Client: My target is an antibiotic biosynthesis monooxygenase from Sulfobacillus, possibly just one domain of it. Its sequence is: MVVLTAHYVTRPEDTDAILTDLATMTELVRMHEPGCAEYRVLRRVDQPHELLLYEAYQDQAALEAHSATAYFQEIVLGRIVPRLISRERTLWTVAGDPV

My starting design is an 87-residue minibinder: SEEKRALKEAERLAKEAVKVQKKIRKLRKKAVKKGTSSSKSFDKKLDKLIKTYWKILRDARKFINSQSSPDTKKKVLRLFLKKILDL

Predicted starting complex, target first:
Amino acid sequence: MVVLTAHYVTRPEDTDAILTDLATMTELVRMHEPGCAEYRVLRRVDQPHELLLYEAYQDQAALEAHSATAYFQEIVLGRIVPRLISRERTLWTVAGDPV
Amino acid sequence: SEEKRALKEAERLAKEAVKVQKKIRKLRKKAVKKGTSSSKSFDKKLDKLIKTYWKILRDARKFINSQSSPDTKKKVLRLFLKKILDL
Repeated sequence: MVVLTAHYVTRPEDTDAILTDLATMTELVRMHEPGCAEYRVLRRVDQPHELLLYEAYQDQAALEAHSATAYFQEIVLGRIVPRLISRERTLWTVAGDPV
Repeated sequence: SEEKRALKEAERLAKEAVKVQKKIRKLRKKAVKKGTSSSKSFDKKLDKLIKTYWKILRDARKFINSQSSPDTKKKVLRLFLKKILDL
């Protein structure tokens, strides 16, 4: 299992549009990516313009397949990324899994 | 080799896109600090940078799709995504 977190900082006026795009991404991932076990969009309580994406993939190949989709390139790369103030991605494994 | 040149070109395009992303992020960060995005000059500058970013993405897609070998397409796309997504 490969886990990815993405911390997005948005302008307050952009947050709702980005959340709409992420809702579309969530639906497309559920429809087309059986290798994605989790795709969750979280909104920070005290700073509602900050988002955390929690994504779990069966393996590295499933993660790479996700980023290679046409809708990832259109929605994430084309619409979301240029709207962000900052973006930080971190890869994780499940604690207790073999390395 | 043709593959090595393709990988170099994909890297160049990704670095160009990252440069524009950084300019966009700096500009957006300035607007938040000032508490406004209402300046017409500021909006025009941001719009121009976003259009430049979109052009780079289109050029990269065309370039990657123009590779004749499926294996080369896959390697070139992987490198491009890794560089642009900071993987």

Where does it sit?

Consultant: Its three helices meet a site spanning target helices, strands and loops, where hydrophobic residues mix with charged ones. Every structure and binding effect here is computed, not measured.

Client: The first candidate puts Arg28Met and Arg78Glu into the binder.

Consultant: The pair is predicted to weaken binding, and no reliable pose emerges. Arg28 loses its means of forming a salt bridge with target Asp14, while Glu78 would face its former partner, target Glu64, with like charge. Either could matter.

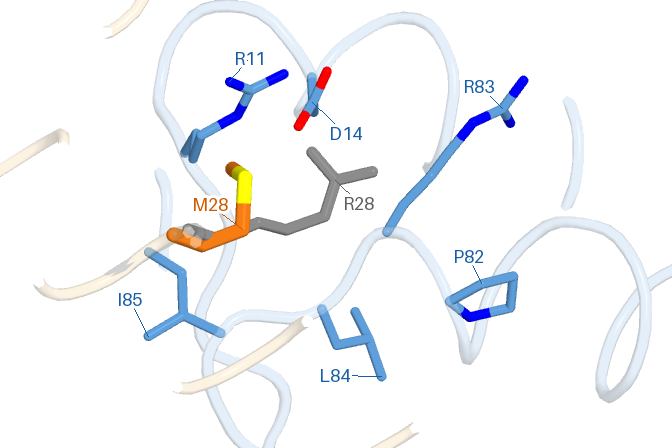
Arg28Met overlaid on the earlier pose near target Arg11, Asp14 and Pro82, with the old side chain gray, the new orange and target residues blue. Only one of the repeated predictions is pictured each time, with dashes for its possible hydrogen bonds; the discussion ignores those that don't recur across predictions.

Client: What about Tyr53Phe with Leu81Gln?

Consultant: That is a far poorer predicted binder, with uncertain placement. Phenylalanine lacks the hydroxyl that presumably makes Tyr53's hydrogen bond to the backbone of target Leu77. Glutamine puts a polar group where Leu81 rests against target Ser67 and Ala68.

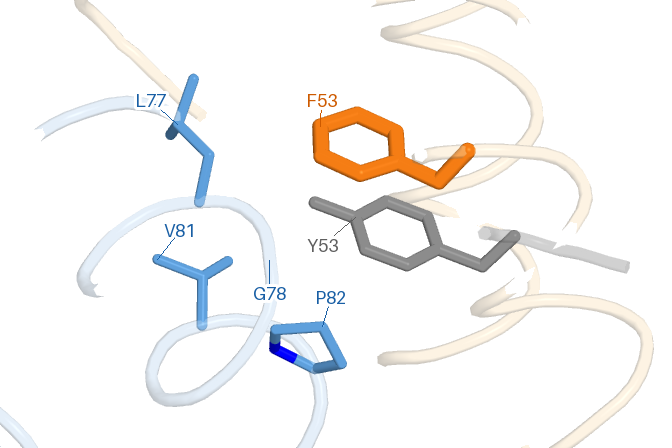
Tyr53Phe beside target Leu77 and Pro82.

Client: And Arg61Met with Leu87Phe?

Consultant: Together they are predicted to destabilize the complex greatly. Arg61 has no lasting target contact, and Leu87 leans on target Arg89. With no trustworthy pose for the variant, the contacts don't explain the loss.

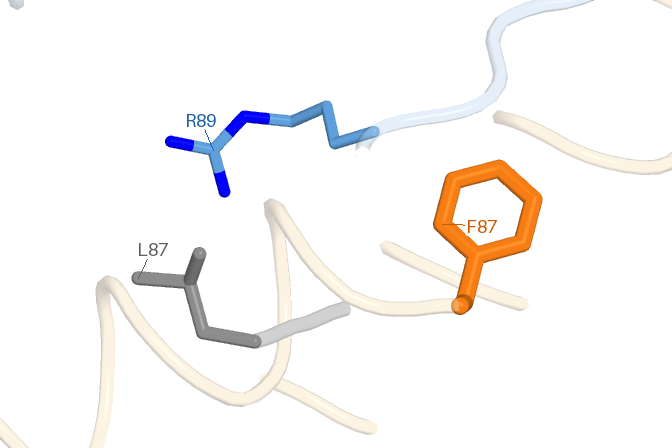
Leu87Phe overlaid on the earlier pose, by target Arg89.

Client: How does Arg25Gln do alone?

Consultant: It is predicted to boost binding greatly. Arg25, in the first helix, touches target Ile85 but sits near the positive target Arg87. Neutral glutamine keeps the Ile85 contact, adds target Ser86 and probably relieves the repulsion. Binder Gln21 also gains a hydrogen bond to that arginine. This becomes the current lead.

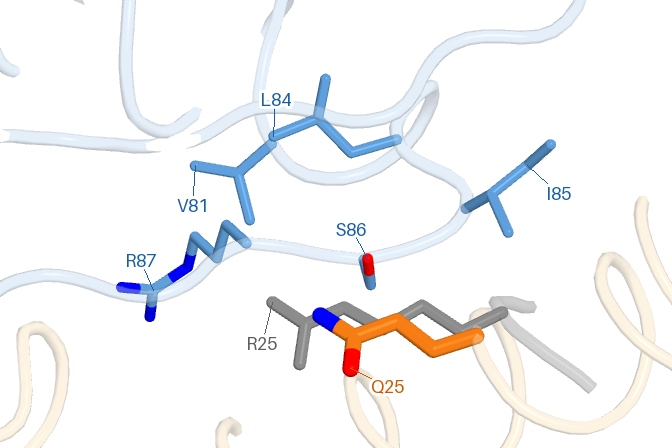
Arg25Gln near target Ile85, Ser86 and Arg87.

Client: Suppose that lead takes Arg28Leu, Asp47Ala and Leu87Phe.

Consultant: Expect them to hurt badly. Leucine cannot reproduce Arg28's hydrogen bond to the backbone of target Pro82, Asp47 has no regular target partner, and Leu87 touches target Arg89. The pose becomes unreliable, and I can't single out a cause.

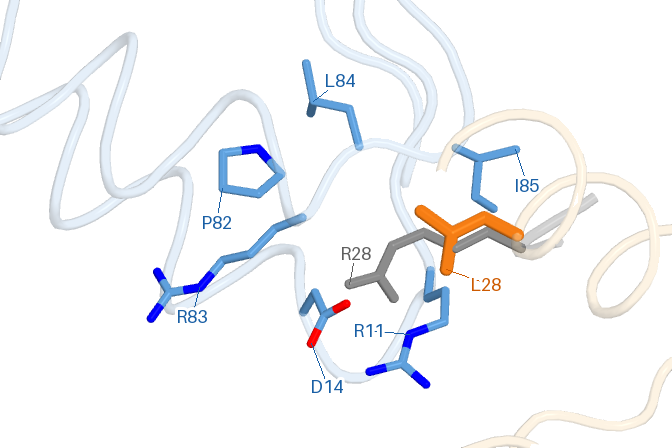
Arg28Leu overlaid on the earlier pose near target Arg11, Pro82 and Ile85.

Client: What of Gln25Leu with Leu85Phe?

Consultant: Predicted binding weakens sharply, leaving no dependable pose. Leu85, in the third helix, nestles against target Phe72, Leu77 and Arg89, where an aromatic ring may not fit. Position 25 also loses its polar amide beside target Ser86.

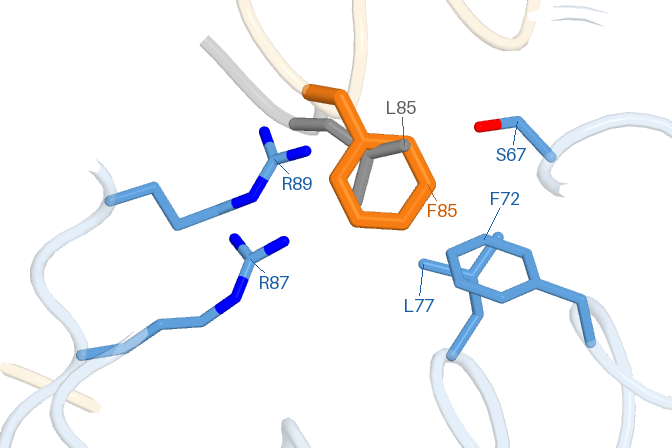
Leu85Phe among target Phe72, Leu77 and Arg89.

Client: And Leu57Glu with Leu85Ala?

Consultant: This too is a much poorer predicted binder, and its position is unresolved. Both leucines cover target Leu77. Glutamate would put charge against that hydrophobic side chain, and alanine would probably leave a gap.

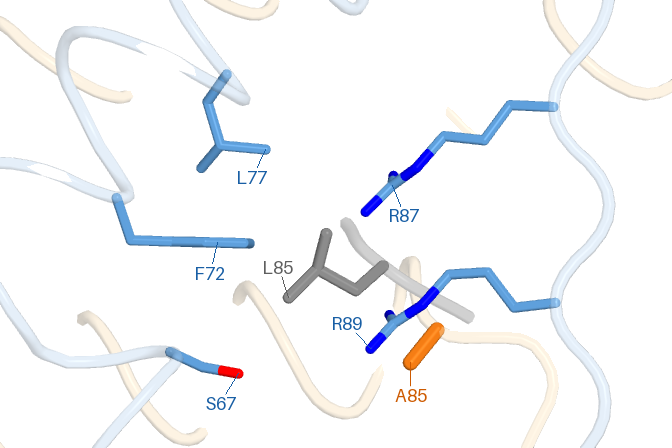
Leu85Ala near target Phe72 and Leu77.

Client: Take Gln25Arg, Leu57Ala and Ile84Val.

Consultant: The trio is predicted to diminish binding severely, with no convincing pose. Arginine restores the positive charge near target Arg87 whose removal helped earlier. The other substitutions shorten side chains touching target Leu77, which may add to the cost.

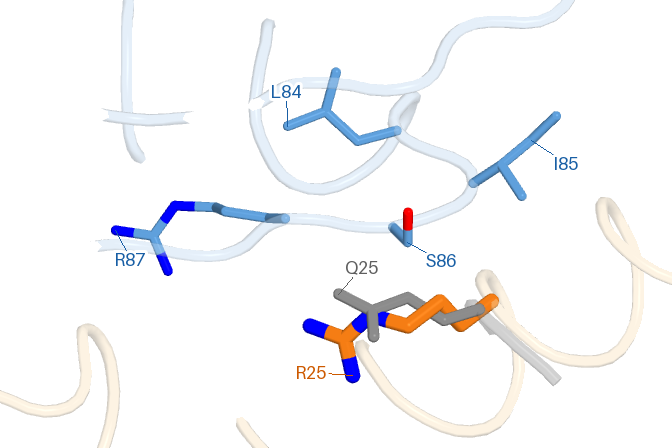
Gln25Arg near target Ile85, Ser86 and Arg87.

Client: What happens with Gln21Glu and Ile84Val?

Consultant: They are predicted to stabilize the complex. Glu21 stays against target Val81 and turns a hydrogen bond with target Arg87 into a salt bridge, the likeliest source of the gain. Val84 lets go of target Leu77 but keeps its backbone hydrogen bond to target Arg87. Both substitutions enter the current lead.

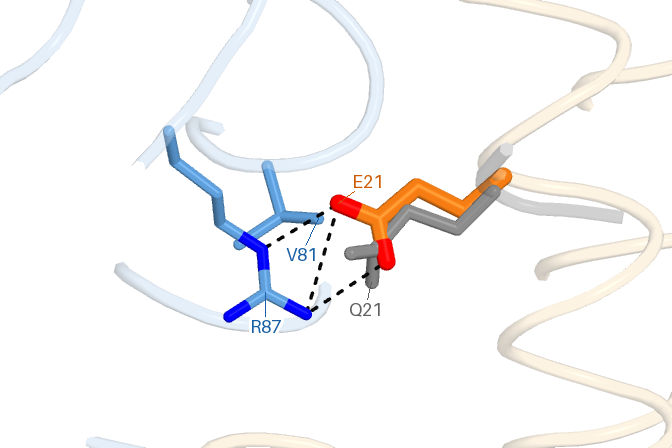
Gln21Glu beside target Val81 and Arg87.

Client: And Leu87Phe by itself?

Consultant: Predicted binding is essentially unchanged. In this lead, the terminal leucine has no stable target contact. Phenylalanine reaches target Arg89 and Leu91, but that apparently adds little, so leucine stays.

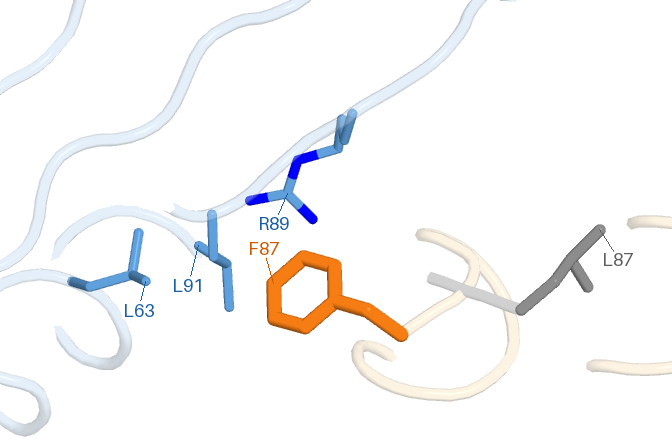
Leu87Phe near target Arg89 and Leu91, with the old binder overlaid on the new pose.

Client: How about Glu21Gln with Tyr53Leu?

Consultant: That is expected to hurt a great deal. Gln21 gives up the salt bridge to target Arg87. Leu53 still touches target Pro82, but loses tyrosine's packing and hydrogen bond with target Leu77. Both losses plausibly contribute.

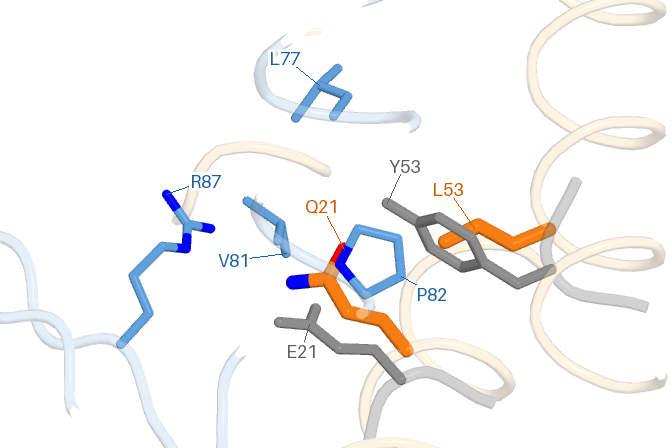
Tyr53Leu and Glu21Gln with target Leu77, Val81, Pro82 and Arg87.

Client: Consider Arg28Gln, Arg78Phe and Leu85Glu.

Consultant: The complex is predicted to be destabilized. Gln28 hydrogen-bonds to target Arg11 and Glu85 pairs with target Arg87 and Arg89, but binder positions 28 and 78 lose their salt bridges to target Asp14 and Glu64. Glu85 also brings charge against target Phe72, which may offset its new pairings.

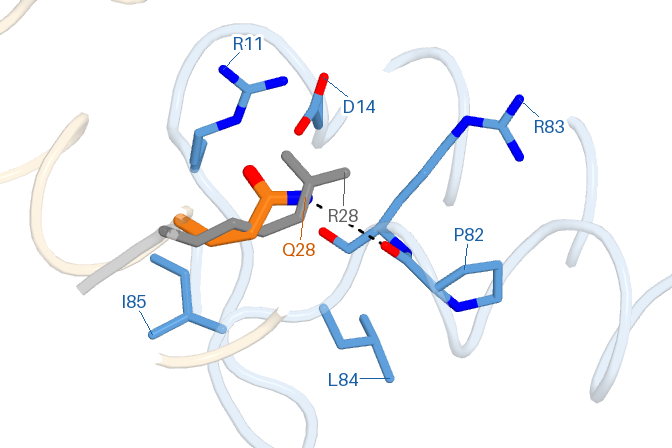
Arg28Gln near target Arg11, Asp14, Pro82 and Arg83.

Client: What about Glu21Arg, Ile24Ala and Ile50Phe?

Consultant: They make a far poorer predicted binder. Arg21 replaces attraction to target Arg87 with likely repulsion. Ala24 only grazes target Pro82, which isoleucine lies against. Phe50 keeps contact with that proline and adds target Arg83, evidently without compensating.

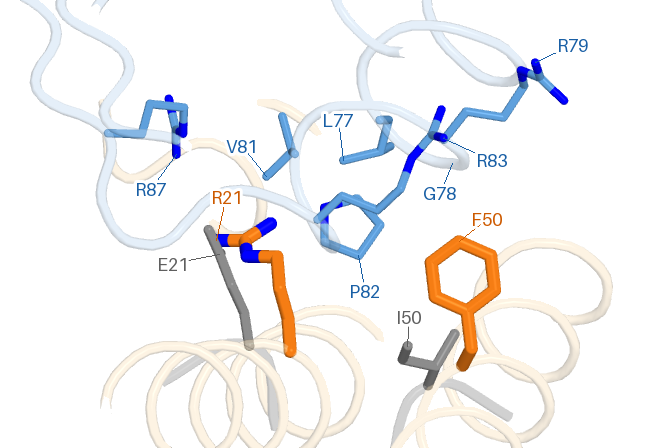
Glu21Arg and Ile50Phe near target Val81, Pro82, Arg83 and Arg87.

Client: And Arg28Leu, Val32Ile and Ile50Gln?

Consultant: These are predicted to strengthen binding. Leu28 gives up the salt bridge to target Asp14, but removes a like charge near target Arg11 and lies against that residue and target Ile85. Ile32 reaches both, where valine only brushes them. Gln50 hydrogen-bonds to the backbone of target Pro82, as Arg28 did before.

That handover may explain why Arg28Leu fares better in this company than earlier, though no substitution is isolated. All three join the current lead.

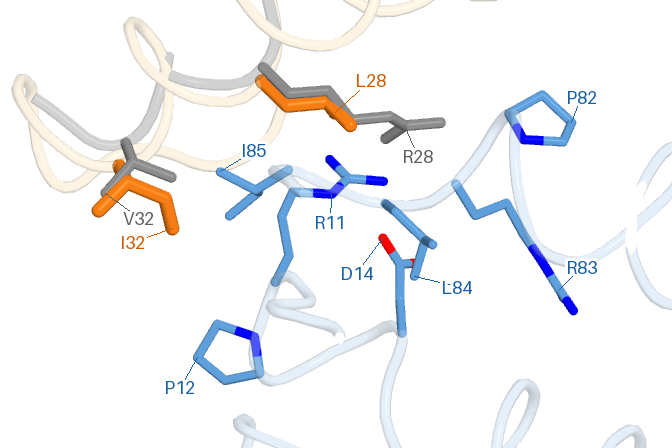
Arg28Leu and Val32Ile beside target Arg11 and Ile85.

Client: Does Ala14Gly change anything?

Consultant: Predicted binding stays about level. Neither residue at this first-helix position holds a contact with the target, and alanine is retained.

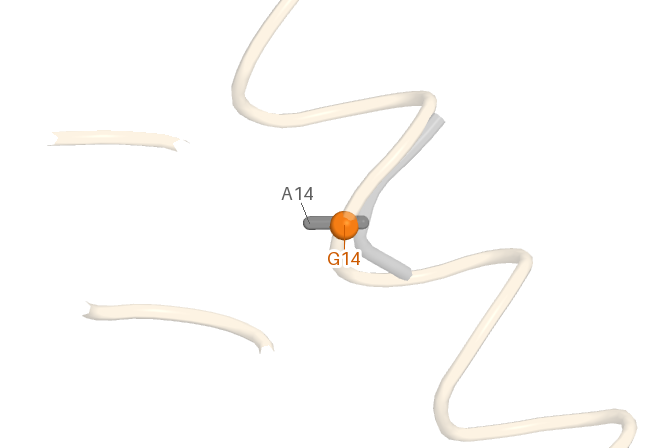
Ala14Gly, with no target residue close enough to draw.

Client: What does Leu87Phe do in this lead?

Consultant: It is expected to make no real difference. Here neither side chain engages the target consistently, so the substitution isn't kept.

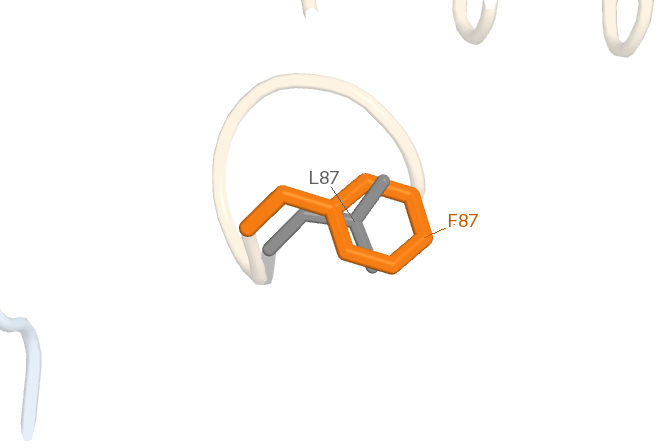
Leu87Phe, with no target residue near enough to show.

Client: Suppose we combine Ile24Trp and Gln25Arg.

Consultant: Binding is predicted to diminish sharply. Tryptophan spreads from target Pro82 across its neighbors, but binder Gln50 and Tyr53 lose their hydrogen bonds to the target backbone, suggesting that its bulk shifts the fit. Arg25 trades target Ile85 for Ser86 and reintroduces a charge disfavored earlier.

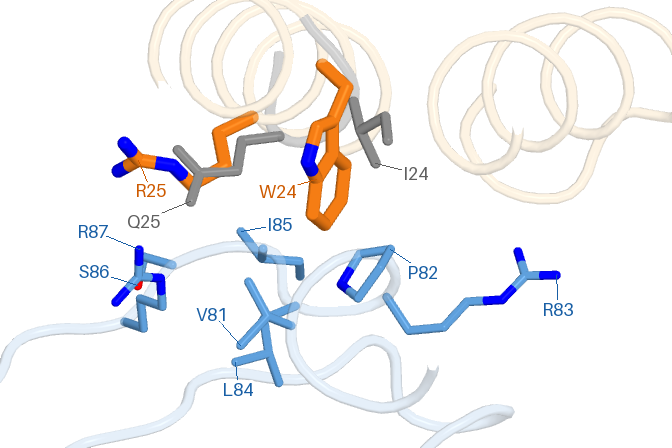
Ile24Trp and Gln25Arg along target Val81 to Arg87.

Client: And Gln25Phe, Leu28Phe and Leu81Asn?

Consultant: That is a poorer predicted binder. Both rings touch target Ile85, and Asn81 goes beyond leucine's contact with target Ser67, hydrogen-bonding to its backbone and to target Thr69 and Gln73. Yet binder Lys29, Ile32 and Leu57 lose contact with target Ile85, Arg11 and Leu77, respectively. The additions may disturb the existing packing.

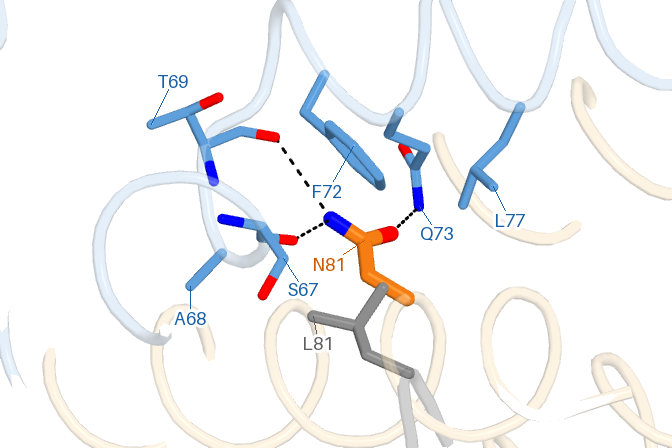
Leu81Asn near target Ser67, Thr69 and Gln73.

Client: Which design comes out best overall?

Consultant: The one carrying Gln21Glu, Arg25Gln, Arg28Leu, Val32Ile, Ile50Gln and Ile84Val. It is a far better predicted binder than the start, with a confidently modelled interface: SEEKRALKEAERLAKEAVKVEKKIQKLLKKAIKKGTSSSKSFDKKLDKLQKTYWKILRDARKFINSQSSPDTKKKVLRLFLKKVLDL

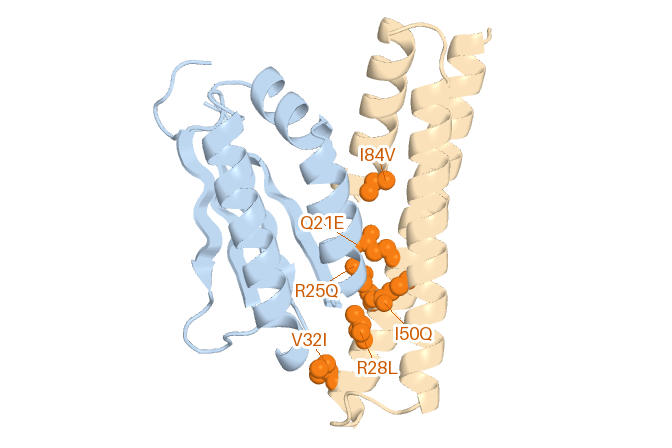
The whole final complex, with the target pale blue, the binder pale orange and side chains that differ from the start as orange spheres.

Client: So what does this target want from a binder?

Consultant: In the first helix, the predictions favor respecting the target's arginines: glutamate at 21 to pair with Arg87, and neutral glutamine at 25, the only gain traced to a single substitution. Medium aliphatic side chains suit 24, against target Pro82, and 28 and 32, against target Arg11 and Ile85.

In the second helix, they favor Gln50, Tyr53 and Trp54 hydrogen-bonding to the target backbone, with Leu57 covering target Leu77. In the third, they favor Arg78 opposite target Glu64, Leu81 against target Ser67, and Leu85 against target Phe72 and Arg89. Most of these preferences are inferred from contacts and combined substitutions.

Avoid arginine at 21 or 25, and be wary of bulky aromatics at 24, 25 and 28 or of replacing Tyr53, Leu57 or Leu85. Extra contacts alone are not predicted to help, especially when they displace existing ones.